# Tuning a nanobody against a PDZ domain-containing protein

The target is a PDZ domain-containing protein from Deuterostomia.

Target sequence: MDSFKVVLEGPAPWGFRLQGGKDFNVPLSISRLTPGGKAAQAGVSVGDWVLSIDGENAGGLTHIEAQNKIRACGERLSLGLSRAQPPQSKPQKLH

Starting nanobody, numbered sequentially along the chain: QVQLQESGGGLVQPGGSLRLSCAASGDIRKFYFLGWYRQSPGKQRELVATINSEGGTNHVYSVKGRFTISRENAKNAWYLQMNSLKPEDTGVYYCHALSKSGSVSWGQGTQVTVSS

Structure prediction before any mutation:
Amino acid sequence: MDSFKVVLEGPAPWGFRLQGGKDFNVPLSISRLTPGGKAAQAGVSVGDWVLSIDGENAGGLTHIEAQNKIRACGERLSLGLSRAQPPQSKPQKLH
Amino acid sequence: QVQLQESGGGLVQPGGSLRLSCAASGDIRKFYFLGWYRQSPGKQRELVATINSEGGTNHVYSVKGRFTISRENAKNAWYLQMNSLKPEDTGVYYCHALSKSGSVSWGQGTQVTVSS
Repeated sequence: MDSFKVVLEGPAPWGFRLQGGKDFNVPLSISRLTPGGKAAQAGVSVGDWVLSIDGENAGGLTHIEAQNKIRACGERLSLGLSRAQPPQSKPQKLH
Repeated sequence: QVQLQESGGGLVQPGGSLRLSCAASGDIRKFYFLGWYRQSPGKQRELVATINSEGGTNHVYSVKGRFTISRENAKNAWYLQMNSLKPEDTGVYYCHALSKSGSVSWGQGTQVTVSS
């Protein structure tokens, strides 16, 4: 399982910036986090792909469409995310 | 879920070329994006190049002009032509696909090593 959901309680600001979108020919992803902000506290990382916004598929959205969906959220923002971690090809060196 | 398999990695000298291939088990026209990512030792996985369903491409600055992503819908495959390879291009290369249904698929990775 490489996808996960975070829920941010309102109000904005949510503490992240987006990059990408259909109009840039790259998937939507998190480009920045406000240190100590809501997204950072919820475990969001720079580079996470944004697969859904409030349960709706975000993979085909332009950058502006994604921003507009986020701005339309008032009290609560749900993000479906995927972290770019490959399957472990080697066990960790720990114990 | 669609399964992805990379091939074409290997050991090359600086200045050399490799062509990576990603074979998908299903219809690649069902994806918003197809891509290549890489991970160097001790670093996070990073985007290298993407191609969308209409053939639009994006390449990160560090590979622009040297690497070219392409796709072949009839074979359910996409490719990364890597020219003018440098030691900093060393890493494990993963193919990646974001489906129109909102799921992500990854290959298992192929090693590329650029060394004298």

Nothing here is measured: every structure and every effect on binding is a computed prediction.

## CDR1 and the target's Asn25–Pro27 loop

How would F33M with N52Q change the binder's engagement with the target? The binder's Phe33, in CDR1, rests on target Asn25, Val26 and Pro27. Its Asn52, in CDR2, hydrogen-bonds to that same Asn25.

Result: Predicted engagement weakens. No reliable pose emerges, so there are no new contacts to inspect, and the two swaps cannot be judged separately.

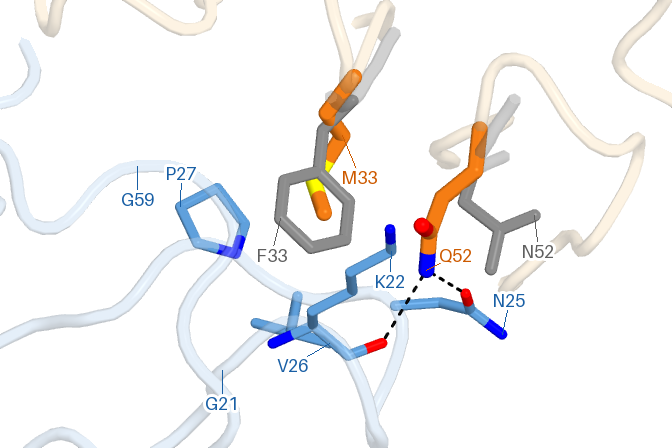
F33M and N52Q near target Asn25, Val26 and Pro27, with old side chains in gray, new ones in orange and target residues in blue. Throughout, dashed lines are the polar contacts of just the one model drawn; a bond that most other predictions lack is treated as absent in the text.

Does F33H strengthen the binder's hold? It exchanges the phenyl ring lying on target residues 25–27 for a smaller, polar ring.

Result: No, predicted binding gets much weaker, and the binder cannot be placed with confidence. Valine and proline offer greasy surfaces, which probably suit histidine poorly.

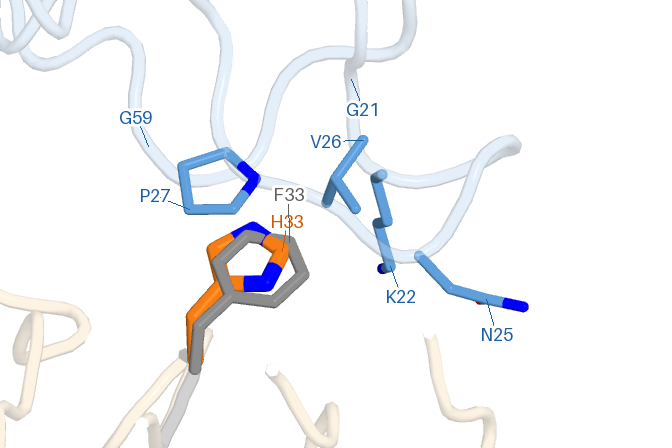
F33H beside target Asn25, Val26 and Pro27.

If F33M and G102N were made together, would binding suffer? Phe33 covers the same target loop, while Gly102, in the binder's CDR3, only grazes target Leu51 and Asn57.

Result: Yes, binding is expected to suffer. The pose is too uncertain to show what either new side chain does.

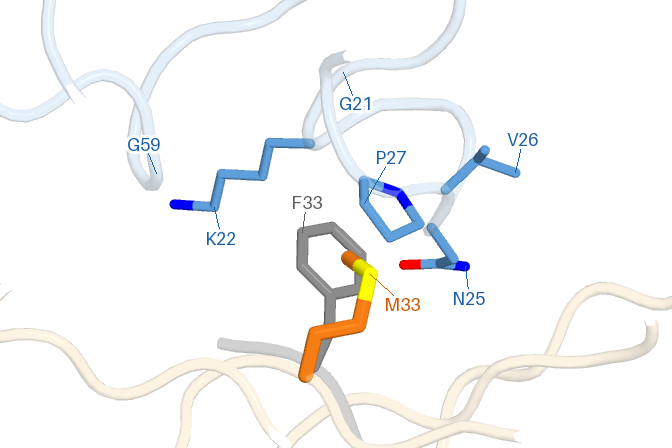
F33M with target Asn25, Val26 and Pro27.

Does F33M alone disrupt association? A flexible, nonpolar chain replaces the rigid ring on target Asn25, Val26 and Pro27.

Result: Yes, modelled association is badly disrupted, again without a dependable pose. The starting design seems to rely on that flat ring to seat itself. Both paired variants lose less, hinting that their second swaps partly compensate. The starting design remains the current lead.

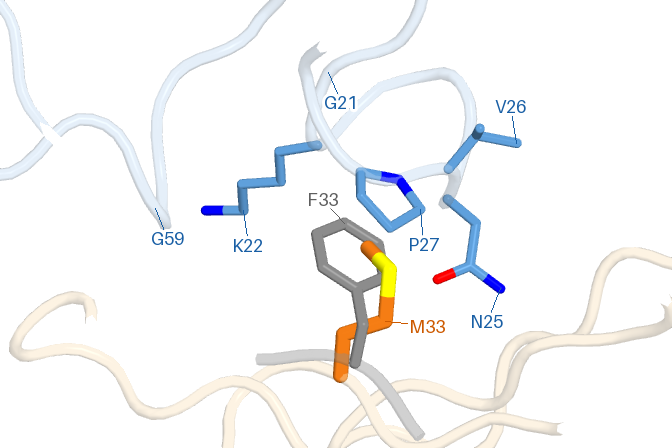
The single swap F33M near target Val26 and Pro27.

## CDR2 and target residues Lys22 to Val26

How would N52Q with N58W change engagement? The binder's Asn52 hydrogen-bonds to target Asn25. Its Asn58, also in CDR2, bonds to the backbone of target Phe24 and lies against Asn25 and Val26.

Result: Predicted engagement strengthens greatly, and this variant becomes the current lead. Gln52 keeps the bond to Asn25 and now packs against it too. Trp58 gives up the backbone bond but lays a broad ring over Asn25 and Val26.

Farther away, the binder's Arg45 gains a hydrogen bond to target Gln85, and its Leu98 settles on Pro27 and Trp49, while its Tyr37 loses a bond to Trp49. Fuller coverage of the loop may seat the whole binder better, though neither swap can take sole credit.

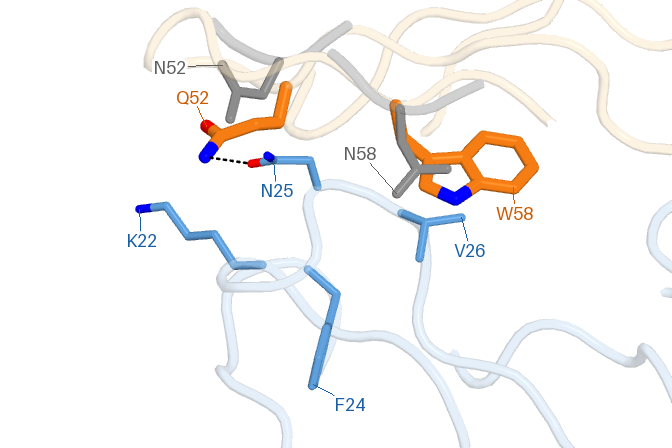
N52Q and N58W around target Phe24, Asn25 and Val26.

Does T50I strengthen binding? The binder's Thr50, in CDR2, hydrogen-bonds to the backbone of target Asn25.

Result: No, computed binding falls sharply and no trustworthy pose remains. Isoleucine branches like threonine but has no hydroxyl, so it probably leaves a covered backbone group without a partner.

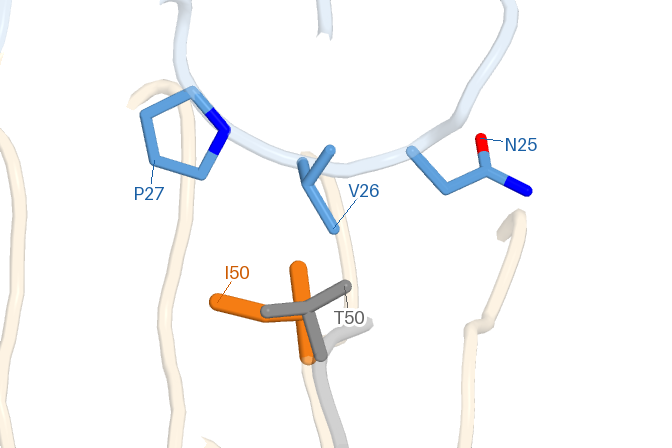
T50I next to target Asn25, Val26 and Pro27.

If Q52K and T57K were made, would binding suffer? The binder's Gln52 both bonds to and packs on target Asn25, and its Thr57 bonds to Asn25 through the main chain.

Result: Yes, predicted binding suffers. Both positions keep their bonds to Asn25, and Lys52 even reaches target Lys22, packing on it and bonding to its backbone. However, the link from binder Arg45 to target Gln85 disappears. Two added positive charges near a target lysine may cost more than the new contacts return.

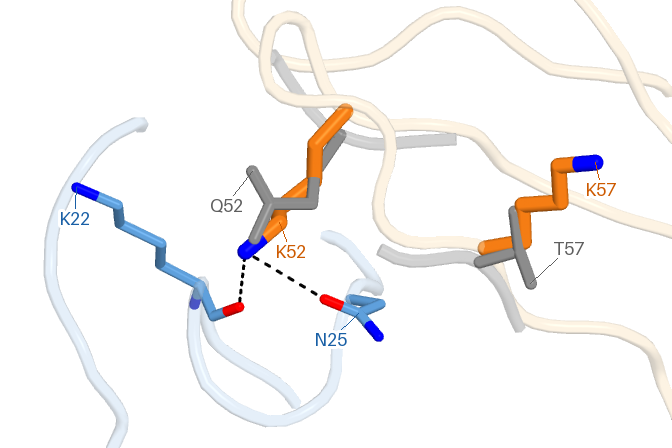
Q52K and T57K alongside target Lys22 and Asn25.

Does T50F with L98I disrupt association? Thr50 supplies its bond to the target's Asn25 backbone, and Leu98, in the binder's CDR3, sits on target Pro27 and Trp49.

Result: Yes, association is predicted to be severely disrupted, with no convincing pose. A second loss without the Thr50 hydroxyl fits a need for a small, polar residue there, although Ile98 may contribute.

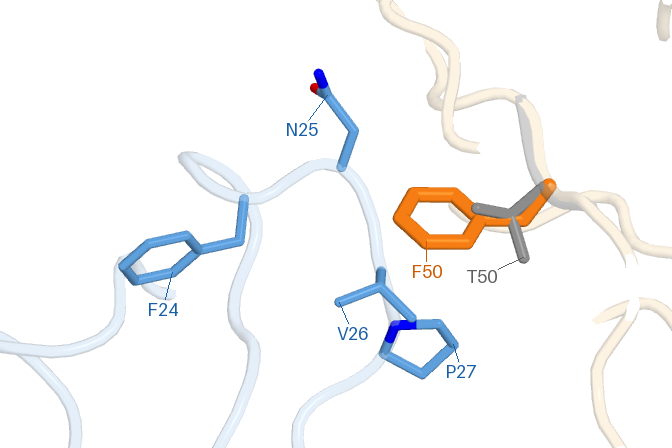
T50F near target Phe24, Asn25 and Val26, with the variant laid onto the earlier design's pose.

## Where CDR1 and CDR3 meet the target

How would F33M change engagement now that the current lead carries Gln52 and Trp58? Phe33 still lies across target Asn25, Val26 and Pro27.

Result: Modelled engagement weakens. This time the pose holds, and Met33 touches the same target residues. The binder's Leu47 also meets Val26, and its Gln52 bonds to the Lys22 backbone. The contacts do not explain the loss, though methionine's flexibility may make it costlier to fix in place.

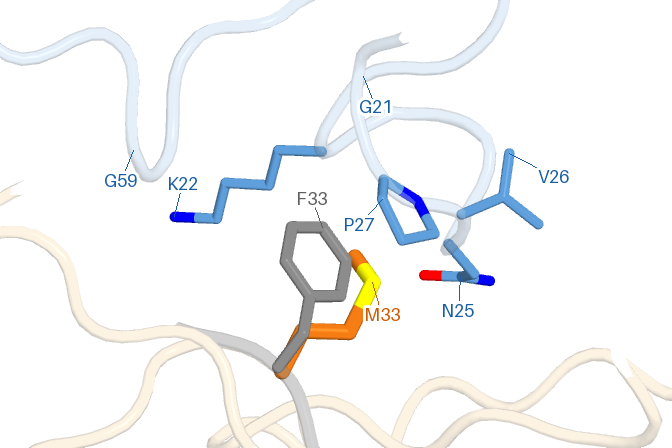
F33M in the design carrying Gln52 and Trp58, with target Lys22, Asn25, Val26 and Pro27.

Does F33M with G102N strengthen the current lead's hold? Phe33 sits on target residues 25–27, and Gly102 makes only glancing contact with target Leu51 and Asn57.

Result: Yes, predicted binding strengthens, and this variant takes over as the current lead. Met33 retains the loop contacts, while Asn102 packs on target Asn57 and hydrogen-bonds to it. The binder's Ser99 adds a backbone bond to that Asn57 and Gln52 again reaches the Lys22 backbone, though Tyr32 leaves target Gly60.

The previous variant differs only at position 102, so the gain traces to G102N, probably because one amide pairs well with another. The same two swaps hurt the starting design, which suggests they depend on the reworked CDR2.

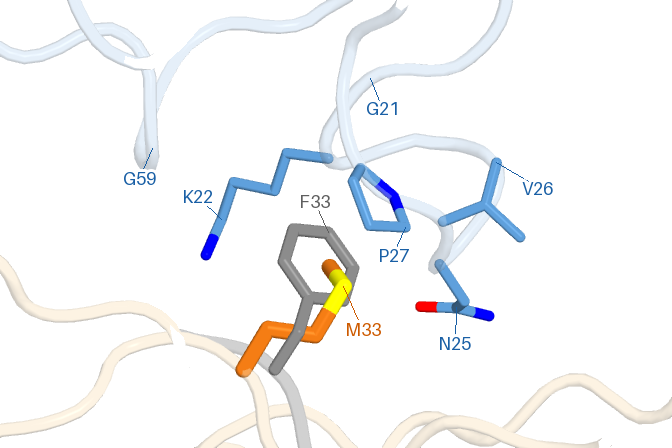
F33M, from the variant that also has G102N, beside target Asn25, Val26 and Pro27.

## The CDR2 and CDR3 loops

If Q52F and S103V were made, would binding suffer? The binder's Gln52 bonds to the target's Lys22 backbone and to Asn25, on which it also packs. Ser103, in CDR3, merely brushes target Leu51.

Result: Yes, binding is expected to suffer heavily, and the pose becomes unreliable. Phenylalanine can make neither of glutamine's hydrogen bonds, making it the likelier cause, but Val103 is not tested alone.

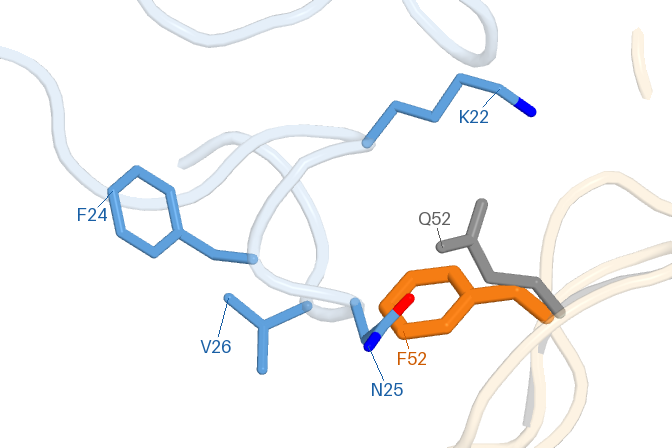
Q52F near target Lys22 and Asn25, with the variant laid onto the earlier design's pose.

Does S99W with N102V disrupt association? Both CDR3 residues hydrogen-bond to target Asn57: Ser99 through its backbone, and Asn102 while also packing against it.

Result: Yes, computed association weakens. Trp99 hardly reaches Asn57, and Val102 packs on target Leu51 and Asn57 without bonding. The binder's Gln52 gains packing on Lys22, but added surface contact apparently cannot replace the polar links to Asn57.

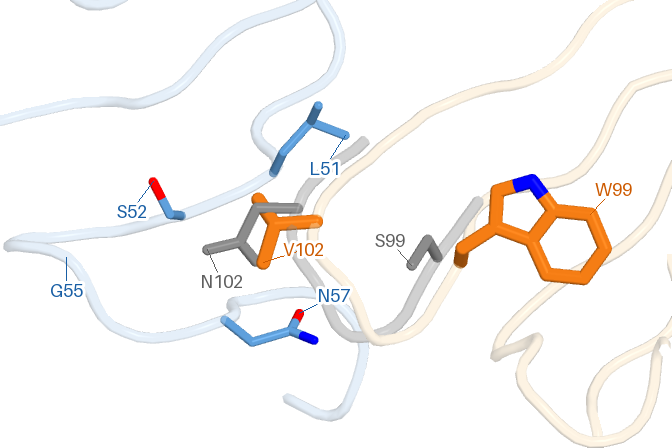
S99W and N102V by target Leu51, Ser52 and Asn57.

How would G56S with S101T change engagement? The binder's Gly56, in CDR2, skims target Asn25, and Ser101, in CDR3, has no lasting contact.

Result: Predicted engagement weakens greatly. Ser56 just grazes Asn25, and Thr101 does the same to target Asn57. The binder's Asn102 gains packing on Leu51, but Leu98 loses it, and the Ser99 backbone bond to Asn57 goes. The direct contacts explain little. Loop shape may matter, since glycine permits turns that other residues resist and threonine restricts a backbone more than serine.

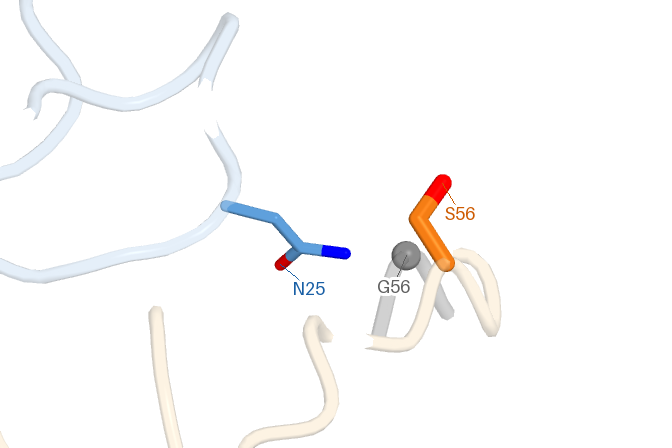
G56S near target Asn25.

Does Q52Y with T57N strengthen the binder's hold? Gln52 ties together target Asn25 and the Lys22 backbone, while the main chain of binder Thr57 also bonds to Asn25.

Result: No, modelled binding becomes far weaker, and the pose shifts. Tyr52 lands on target Pro27, and the binder's new Asn57 scarcely meets Asn25. Met33 comes off Asn25 and Val26, and binder Val104 off Leu51. As with phenylalanine, a ring at position 52 may be unable to fit this polar spot, although both aromatic variants include a second swap.

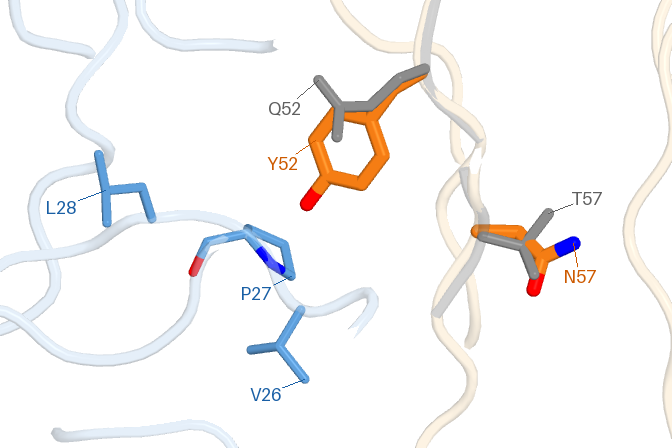
Q52Y and T57N near target Val26, Pro27 and Leu28, with the old binder laid onto the new pose.

## CDR1, Leu98 and the surface around target Leu51

If Y32W were made, would binding suffer? The binder's Tyr32, in CDR1, rests on target Asn57 and Gly59.

Result: Yes, predicted binding suffers. Trp32 lies on Gly59 and Gly60 instead. The binder's Asn102 now packs on target Leu51 and bonds to its backbone, but Leu98 loses Leu51 and Ser99 loses its bond to Asn57. The larger ring seems to nudge CDR3 into a less favorable position.

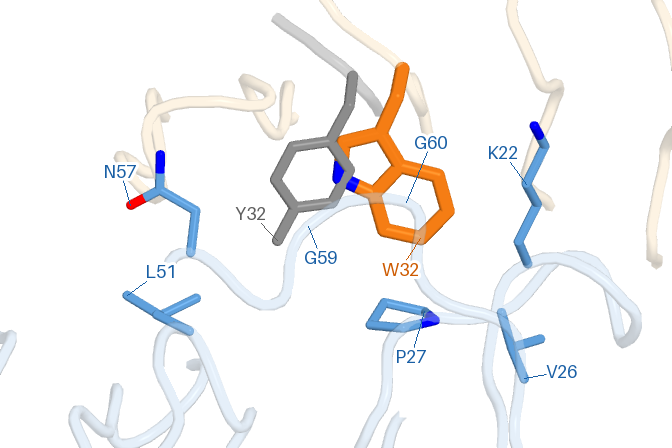
Y32W with target Leu51, Asn57, Gly59 and Gly60.

Does L98W disrupt association? The binder's Leu98 spans a hydrophobic patch formed by target Pro27, Trp49 and Leu51.

Result: Yes, association is predicted to be strongly disrupted. Trp98 keeps Pro27 and Trp49 but misses Leu51, and the Ser99 bond to target Asn57 is lost. In the binder's framework, Tyr37 trades target Ala84 and Pro86 for Trp49, while Arg45 bonds to the Ala84 backbone. Tryptophan is probably too bulky to fit without displacing its neighbors.

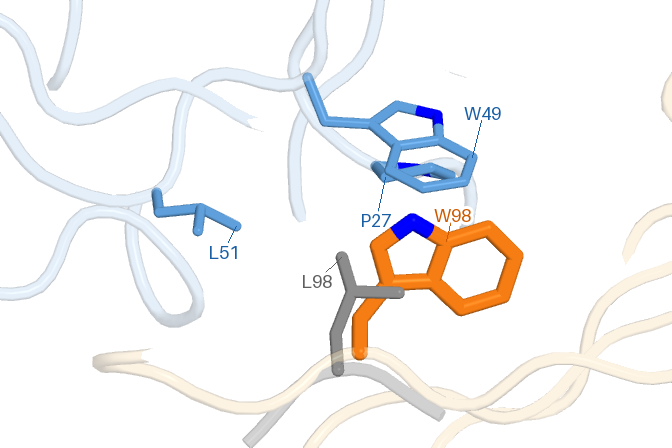
L98W against target Pro27, Trp49 and Leu51.

How would L34S change engagement? Leu34, in the binder's CDR1, has no consistent contact with the target.

Result: Computed engagement strengthens, making this variant the current lead. Ser34 makes no consistent contact either, so the interface offers no explanation. A smaller side chain might let the neighboring Tyr32 and Met33 settle differently, but that is a guess.

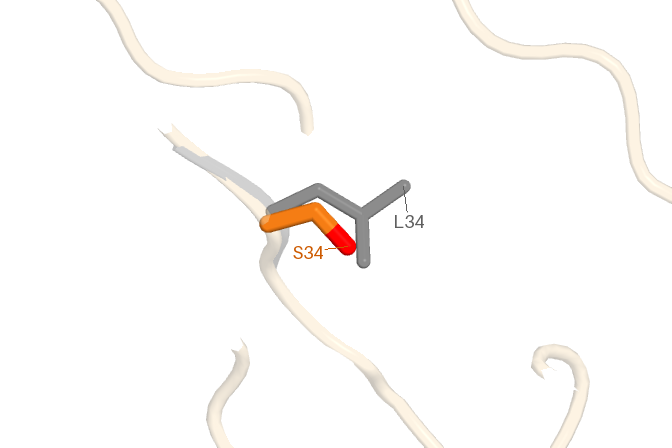
L34S, with no target residue close enough to be drawn.

Does Y32E with L98I strengthen binding? The binder's Tyr32 covers target Asn57 and Gly59, and Leu98 contacts Pro27, Trp49 and Leu51.

Result: No, predicted binding drops steeply, and no credible pose is found. Glutamate puts a charge where a flat ring lay, and isoleucine branches closer to the backbone than leucine. Either could spoil the fit, and L98I never appears alone.

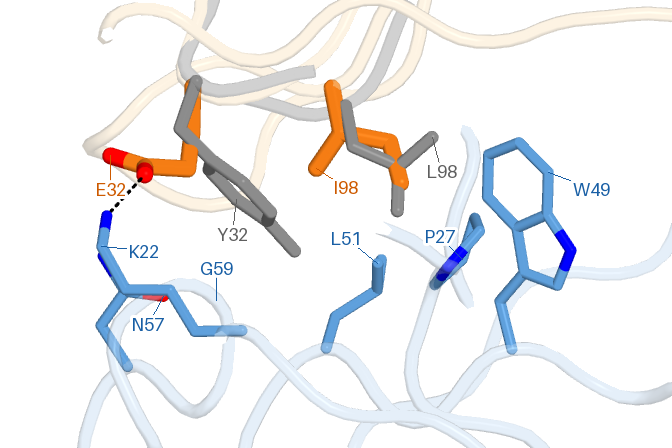
Y32E and L98I among target Pro27, Trp49, Leu51, Asn57 and Gly59.

## What this target wants from a binder

The best design overall carries F33M, L34S, N52Q, N58W and G102N. It has a confidently modelled interface and is predicted to bind far better than the starting nanobody.

Final sequence: QVQLQESGGGLVQPGGSLRLSCAASGDIRKFYMSGWYRQSPGKQRELVATIQSEGGTWHVYSVKGRFTISRENAKNAWYLQMNSLKPEDTGVYYCHALSKSNSVSWGQGTQVTVSS

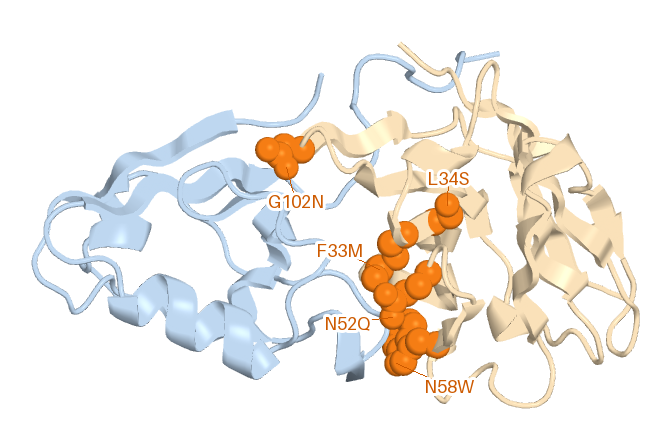
The whole final complex, with the target in pale blue, the binder in pale orange and side chains that differ from the start as orange spheres.

Around target Asn25, the predictions favor hydrogen bonds flanked by nonpolar cover. On the binder, that means a small hydroxyl side chain at 50, a slender amide at 52 and a backbone bond from 57, with Trp58 over Asn25 and Val26. Position 33 needs a nonpolar side chain. Methionine is carried forward there, but phenylalanine wins both direct comparisons.

On target Pro27, Trp49 and Leu51, they favor leucine at binder position 98, with His96, Val104 and Trp106 also packing on Trp49. The framework residues Tyr37, Arg45, Tyr94 and Trp106 meet the target's Ala84–Pro87 stretch, though none is varied here.

At target Asn57, they favor an amide at binder position 102, backbone bonds from Ser99 and Lys100, and Tyr32 alongside. Every variant that loses the Ser99 bond fares worse. Away from the contacts, serine is preferred to leucine at 34.

The predictions argue against histidine at 33, hydrophobic replacements for Thr50 and tryptophan at 32 or 98. Less certainly, because the swaps come in pairs, they also disfavor rings at 52, added lysines near target Lys22, glutamate at 32, isoleucine at 98, hydrophobic residues at 99 and 102, and changes to Gly56 and Ser101.